# Designing a nanobody against a T9SS C-terminal target domain

The site posed a problem of mixed chemistry: a binder had to cover valines, a leucine and a tyrosine while also accommodating an arginine, a glutamate and a lysine, whose charges are costly to bury without partners. This surface of strands and an adjoining loop belongs to a T9SS C-terminal target domain-containing protein from Ignavibacteriales. All structures and changes in binding described here were computed, and none was measured.

Target sequence: MRMDGNIMSIWTALIDDSQLATGIEQEQHVPSEFRLYQNYPNPFNPETTISYDLKEPAHIQLKVYNVLGLEIATLVDESKQPGNYKVTVNARHLERSREMASGVYVYRLTTGKSEAVCKMVYLK

Starting nanobody (VHH, 116 residues): QVQLVESGGGLVRTGGSLRLSCAASGSDVSILLAKWYRQAPGLQREWIATIMGGGPPTYASSVEGRFTGSRENEETVYLYLNNLEPEDTAVYYCEVLLISSDDGYWGQGTQVTVSS

Modelled complex:
Amino acid sequence: MRMDGNIMSIWTALIDDSQLATGIEQEQHVPSEFRLYQNYPNPFNPETTISYDLKEPAHIQLKVYNVLGLEIATLVDESKQPGNYKVTVNARHLERSREMASGVYVYRLTTGKSEAVCKMVYLK
Amino acid sequence: QVQLVESGGGLVRTGGSLRLSCAASGSDVSILLAKWYRQAPGLQREWIATIMGGGPPTYASSVEGRFTGSRENEETVYLYLNNLEPEDTAVYYCEVLLISSDDGYWGQGTQVTVSS
């Protein structure tokens, strides 16, 4: 069982200043929590989408590992602003060799302070 | 039925060390990954380390260089706490994800108390 004890506060004003400084014309949505979602579809073949939320600016890494704990891909490695994000993963392009084997994999989203992990299943 | 037990907590002086253990028992209990968290009184739970299979562990910046995770075998992981400070006082929890299950499992926690 997970405990998601958040104290909701109003952070929008600080982030709104940051968005206005960039001149971006888009919906201003700041998630209330750092979250990594289960990929869809799962199992997948050959494509799946990974979604995640950032509540604050961070340098993030989103990586894929096999069951032995070996990293097989880096999907994201960059600084991002708060928001909702999606990454499409194609198993045929993910592993350094030719194709991923069918099996269980892990994708992991990290910042300096936070981490989330999910399991995904590739069925060729 | 899967059971997860943390152990190894205790009272230690500033600068001391402890080894925490996280052990899974039951059918099909091969650990895919284990995550360590801690929760001090009145604070939110904080992720501190992740151990996966044979790959290198990752750490929160607050503990990097002082804490070291390792995997003993498919059913047990350790967290070595070194150079402990009073602010490390907390209940330490392990959450594991098994290869065979979509749900994570938590233990009841082990208390670490660091005195001046």

Residues are numbered sequentially along each chain, without an antibody numbering scheme. In the starting model, the binder's CDR1 lay on the target's valines, CDR2 reached from the loop at Leu68 and Gly69 across to Arg108 and Glu115, and CDR3 gathered around Lys119. Each candidate was built on and compared with the reference, meaning the best design up to that point.

## CDR3 and the target's Lys119

Following L98F, the target was predicted to be bound about as well as by the reference, which remained the starting design. The binder's Leu98 had used its backbone to hydrogen-bond with the target's Lys119, whereas Phe98 only grazed that residue. This bond was apparently dispensable, and the ring found nothing to pack against.

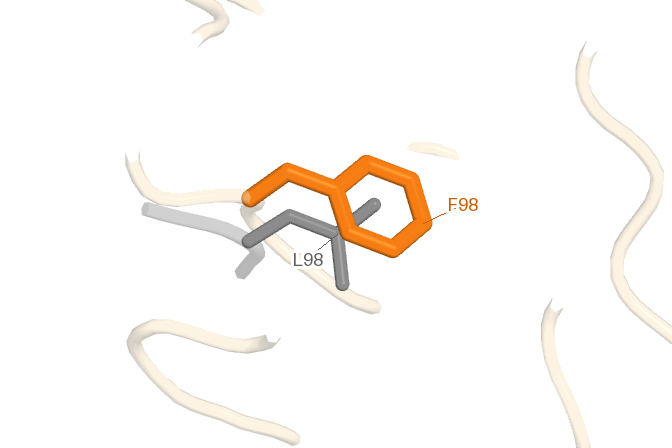
L98F, with no target residue near enough to be drawn; close-ups show the old side chain in gray, the new one in orange and target residues in blue. Here and below, any dashes link polar atoms that lie close in one sampled model; the discussion ignores those that don't recur across predictions.

For I99E, the predicted call was reduced binding, and the mutation was dropped. Ile99 in CDR3 had also offered a backbone hydrogen bond to the target's Lys119. A glutamate might seem a natural partner for lysine, but this candidate had no reliable docked structure, so contacts could not explain the loss.

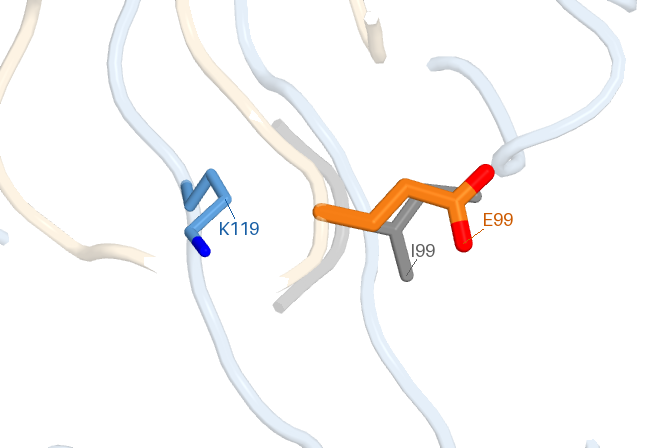
I99E, shown with the target's Lys119.

## CDR1 and CDR2 along the strands and loop

Modelling of K35L indicated essentially unaltered binding, and the reference kept its lysine. The binder's Lys35 had rested against the target's Val117, which the shorter leucine scarcely reached. That packing seemed to contribute little at this stage.

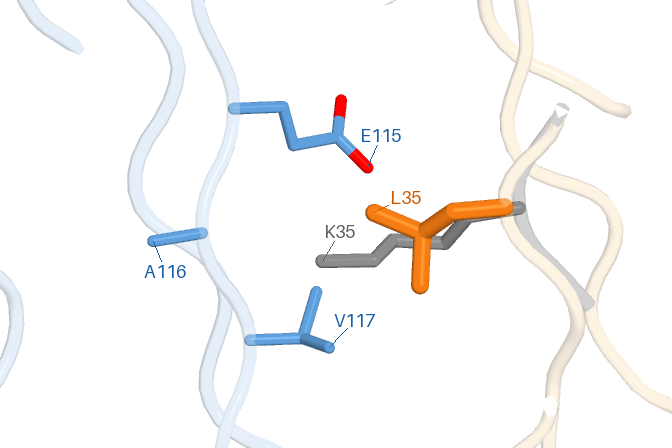
K35L, beside the target's Glu115, Ala116 and Val117.

Predicted affinity after G54I stayed about level with the reference, so this mutation was not retained either. Ile54 in CDR2 preserved the glycine's main-chain hydrogen bond to the backbone of the target's Leu68 and added packing on Leu70. Elsewhere, the binder's Lys35 formed a salt bridge with Glu115 and its Met52 reached Val106. The position evidently had room for a side chain, but extra contacts brought no clear gain.

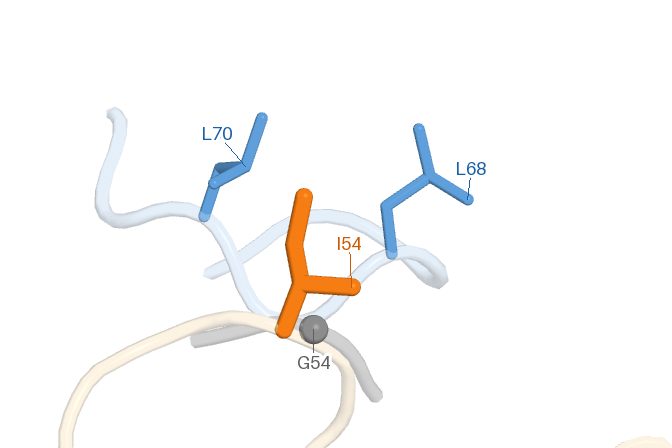
G54I, with the target's Leu68 and Leu70.

The candidate combining S30L and M52I was predicted to be highly beneficial and became the reference. Position 30 in CDR1 made no lasting contact with the target as either serine or leucine. In CDR2, Ile52 kept the methionine's packing on the target's Tyr65 and Gly69 and extended it to Val106. The binder's Leu32 also gained Val104, and its Lys35 paired with Glu115. A branched, less flexible side chain may have suited this hydrophobic patch, but neither mutation was tested alone, so the credit belonged to the pair.

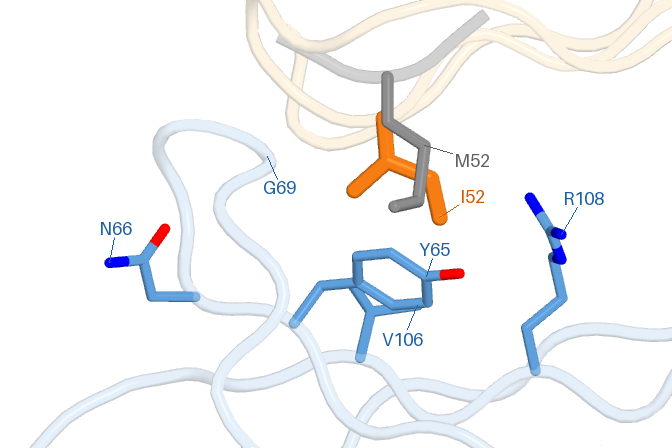
M52I, among the target's Tyr65, Asn66, Gly69, Val106 and Arg108.

Once G55I was made, the modelled interaction was severely undermined, and the candidate was set aside. Gly55 in CDR2 had only skimmed the target's Leu68 and Gly69. Isoleucine packed on Tyr65 and Gly69, but the binder shifted on the target. Its Leu33 lost Val106, Lys35 lost its salt bridge and Trp47 stopped packing on Glu115. New contacts from binder residues 52, 58 and 98 did not compensate, suggesting that the loop fitted poorly with a bulky residue here.

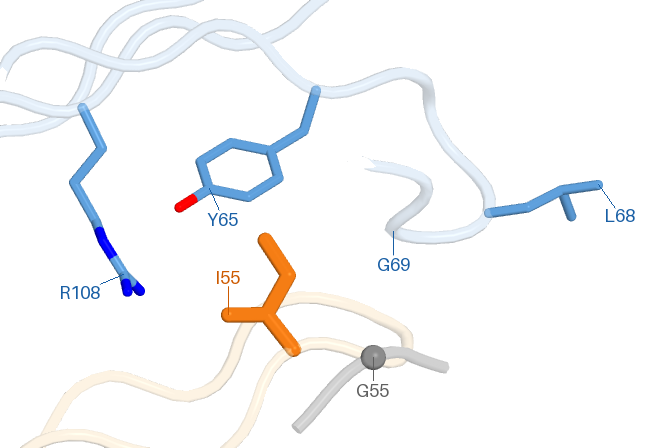
G55I, with the target's Tyr65, Leu68, Gly69 and Arg108.

With G53L, the target was expected to be bound far more weakly than by the reference, and the glycine stayed. Gly53 in CDR2 had lain in light contact with the target's Val67, Leu68 and Gly69. The leucine candidate could not be placed with confidence, leaving the cause uncertain. Lack of space or a backbone shape that needed glycine were both plausible.

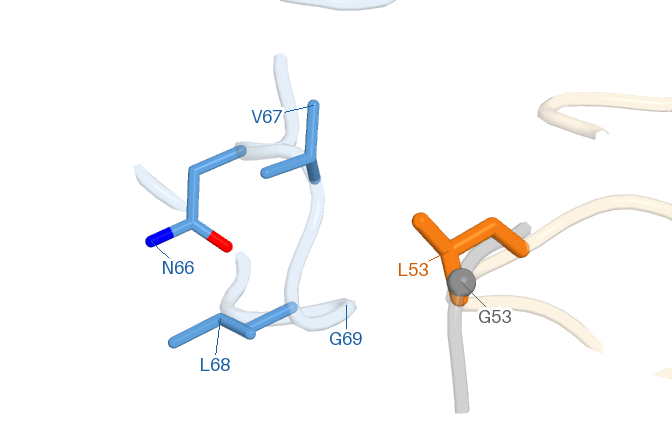
G53L, next to the target's Asn66, Val67, Leu68 and Gly69.

The prediction for G54Y was enhanced binding, and this candidate became the reference. Like glycine and isoleucine before it, the binder's Tyr54 bonded through its backbone to the target's Leu68. Lys35 of the binder gained packing on Val117, but the new ring had no steady partner, so the contacts did not readily explain the improvement. The neutral G54I had been tested in an earlier background, which limited direct comparison.

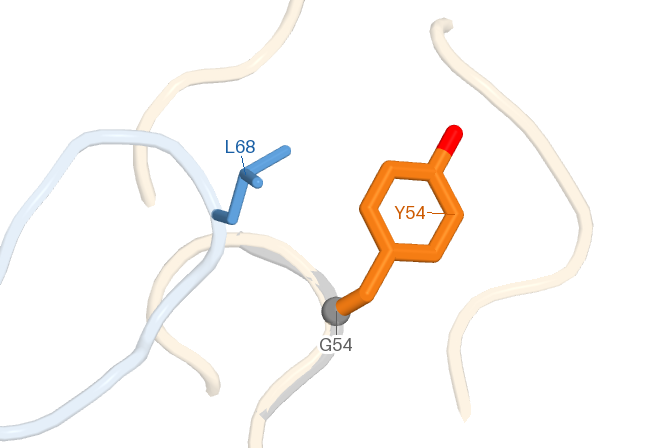
G54Y, with the target's Leu68.

## The valine patch and its lysine edge

Modelling of L33G showed greatly impaired binding, so Leu33 was kept. This CDR1 leucine had spanned the target's Val106 and Val117, while glycine held no stable contact. The neighbouring Leu32 also lost the target's Val104, and a regained backbone bond from the binder's Leu98 to Lys119 did not offset the damage. Removing the side chain probably left a gap in the hydrophobic centre of the interface.

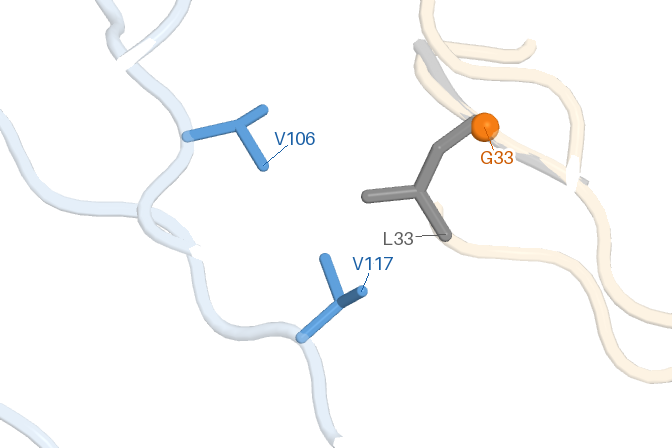
L33G, with the target's Val106 and Val117.

Computed affinity after I99S and S101W together fell far below that of the reference, and neither was carried forward. Both CDR3 positions had made backbone hydrogen bonds to the target's Lys119, and both were left merely brushing it. The binder's Asp102 lost its salt bridge to that lysine and Leu32 lost Val104, although Leu98 recovered its backbone bond. The side chains may have helped shape the loop that presented these groups, but the blame could not be divided between the mutations.

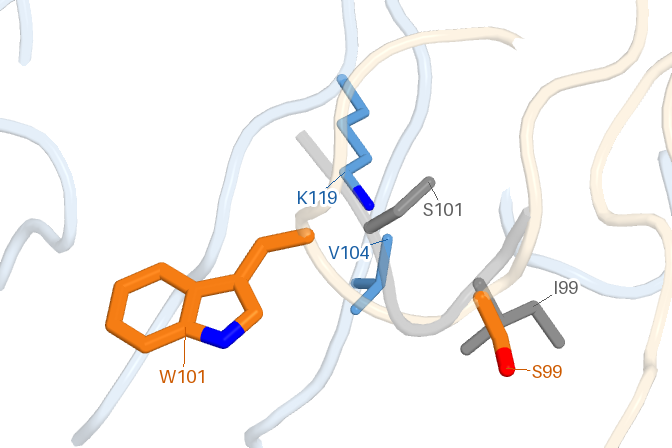
I99S and S101W, with the target's Val104 and Lys119.

## Around the target's Tyr65, Arg108 and Glu115

T58F was judged beneficial in the prediction and became the reference. Thr58 in CDR2 had packed on the target's Arg108 and hydrogen-bonded to it. Phenylalanine gave up the bond, kept the packing and reached Tyr65, while the binder's Ile52 lost a contact with Arg108. Aromatic rings can lie favourably against both tyrosine and the flat charged group of arginine, which may have outweighed those losses.

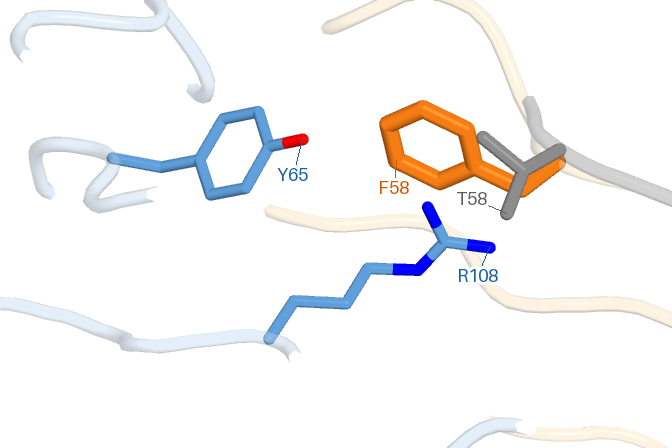
T58F, with the target's Tyr65 and Arg108.

Once T50Y was introduced, the predicted interaction was weakened, and the reference stood. Thr50 in CDR2 had packed and hydrogen-bonded with the target's Glu115. Tyrosine did both with Glu115 and Arg108 and also touched Val117, but the binder moved. Although its Ile99 picked up Val67 and Val104, Leu33 lost Val106, and Lys35 and Trp47 lost their polar bonds to Glu115. The larger residue appeared to win its contacts at its neighbours' expense.

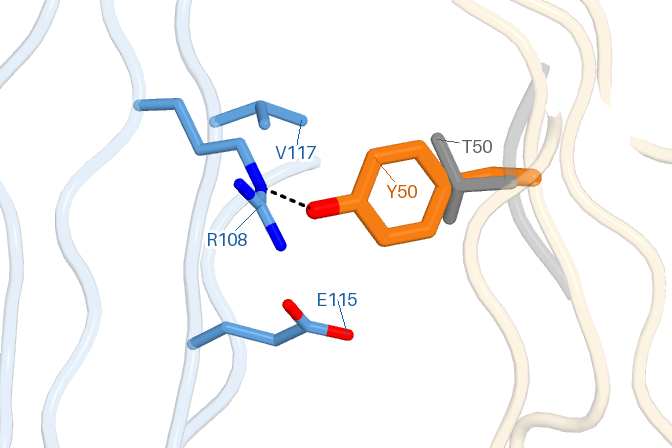
T50Y, with the old binder laid onto the new pose and the target's Arg108, Glu115 and Val117 drawn.

## CDR2 and its flanking loops

Following F58I and D102Q, the target was predicted to be bound less well, and both were discarded. The binder's Ile58 still met the target's Arg108 but no longer Tyr65. In CDR3, neutral Gln102 hardly touched Lys119, where aspartate had formed a salt bridge. Either loss could have accounted for the result.

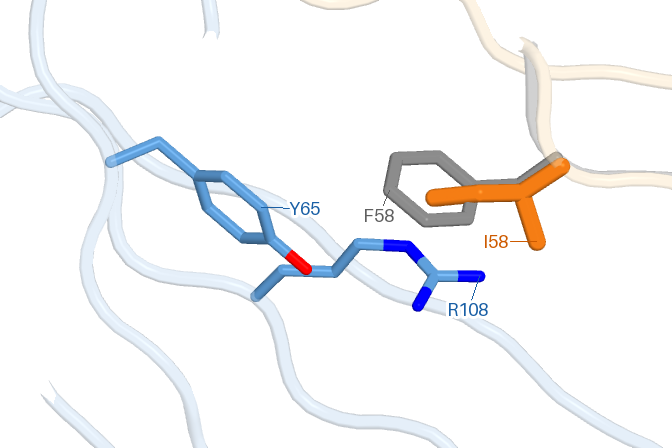
F58I, with the target's Tyr65 and Arg108.

For F58T with S100E, the computed call was reduced binding, leaving the reference unchanged. The binder's Thr58 restored the hydrogen bond to the target's Arg108 but surrendered Tyr65, and Ile52 came away from Gly69. Glu100 in CDR3, like the serine it replaced, only grazed Lys119 and made no salt bridge. The earlier comparison of threonine and phenylalanine alone suggested that the reversion was at least partly responsible.

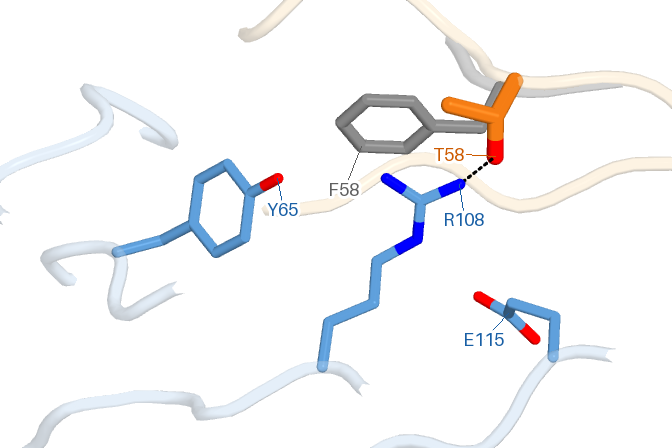
F58T, with the target's Tyr65, Arg108 and Glu115.

Modelling of G55I, now alongside Tyr54 and Phe58, indicated strongly impaired binding, and it was not kept. In this reference, the binder's Gly55 made a backbone-to-backbone hydrogen bond with the target's Leu68. Isoleucine exchanged that for packing on Gly69. Its poor showing in both backgrounds suggested that the close approach of the two loops depended on glycine's small size or flexibility.

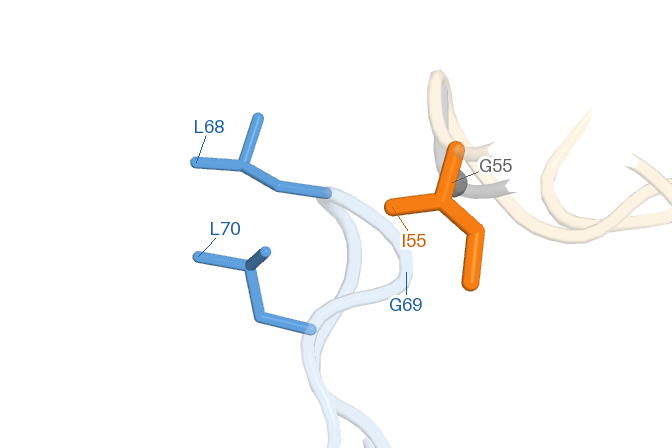
G55I, with the target's Leu68, Gly69 and Leu70.

Predicted affinity after L32F and I52F decreased sharply, and the pair was rejected. Phe32 in CDR1 retained the target's Val67, Val106 and Lys119 but lost Val104, while Phe52 in CDR2 added Val67 to the isoleucine's contacts. The binder shifted, taking its Leu33 off Val106, bringing Trp47 against the target's Lys113 and Ser114, and letting Lys35 bond to the backbone of Glu115. Together the rings were probably too bulky for the patch, though either might have been tolerated alone.

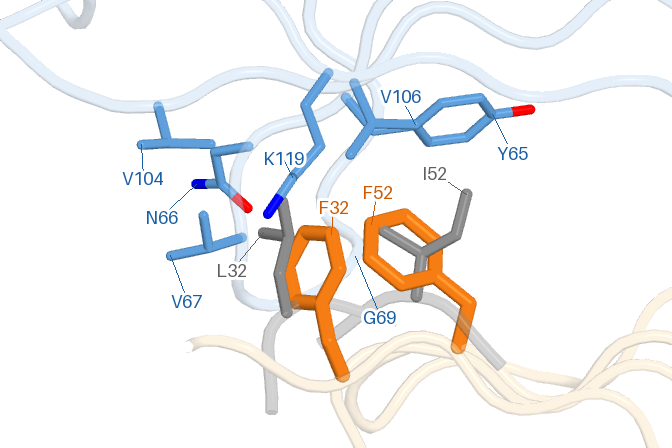
L32F and I52F, among the target's Tyr65, Asn66, Val67, Gly69, Val104, Val106 and Lys119.

The candidate carrying F58T and D102T was predicted to be detrimental and was not adopted. The binder's Thr58 packed on the target's Arg108 with neither a hydrogen bond nor contact to Tyr65, and Ile52 again lost Gly69. Thr102 could not replace the aspartate's salt bridge to Lys119. Because Asp102 was only ever changed together with position 58, its own contribution remained unresolved.

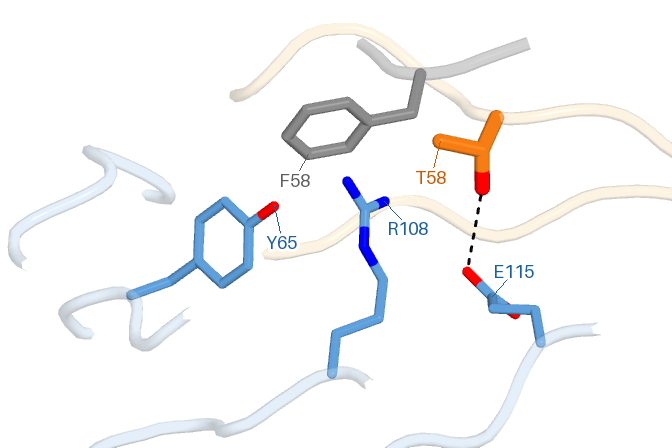
F58T, shown against the target's Tyr65, Arg108 and Glu115.

## What the target wants from a binder

The best design carried S30L, M52I, G54Y and T58F. It had a confidently modelled interface and was predicted to bind far better than the starting nanobody.

Final sequence: QVQLVESGGGLVRTGGSLRLSCAASGSDVLILLAKWYRQAPGLQREWIATIIGYGPPFYASSVEGRFTGSRENEETVYLYLNNLEPEDTAVYYCEVLLISSDDGYWGQGTQVTVSS

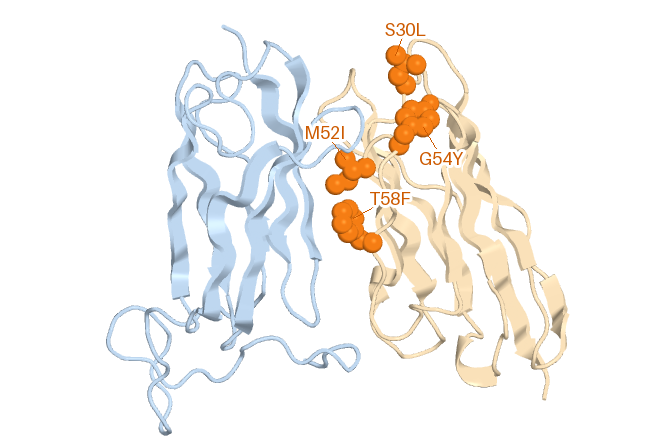
The whole final complex, with the target in pale blue, the binder in pale orange and side chains that differ from the start as orange spheres.

The predictions favoured medium-sized aliphatic side chains over the hydrophobic centre: the binder's Leu32 and Leu33 on the target's valines, and Ile52, introduced together with Leu30, on Tyr65, Gly69 and Val106. They favoured an aromatic ring at binder position 58 against Tyr65 and Arg108. Beside the target's Leu68 loop, they preferred glycine at 53 and 55, whereas 54 accepted larger residues and benefited from tyrosine.

The target's charges had polar partners in the best model. Glu115 was held by the binder's Lys35, Trp47 and small Thr50, although Lys35 had been replaceable in the starting design. Lys119 was met by Leu97 packing, the backbones of Ile99 and Ser101, and the charge of Asp102.

The predictions argued against removing the side chain at binder position 33, adding bulk at 50, 53 or 55, placing rings at both 32 and 52, and disturbing CDR3 around Ile99. Added contacts were a poor guide when they shifted the binder and pulled Leu33 away from the target's Val106.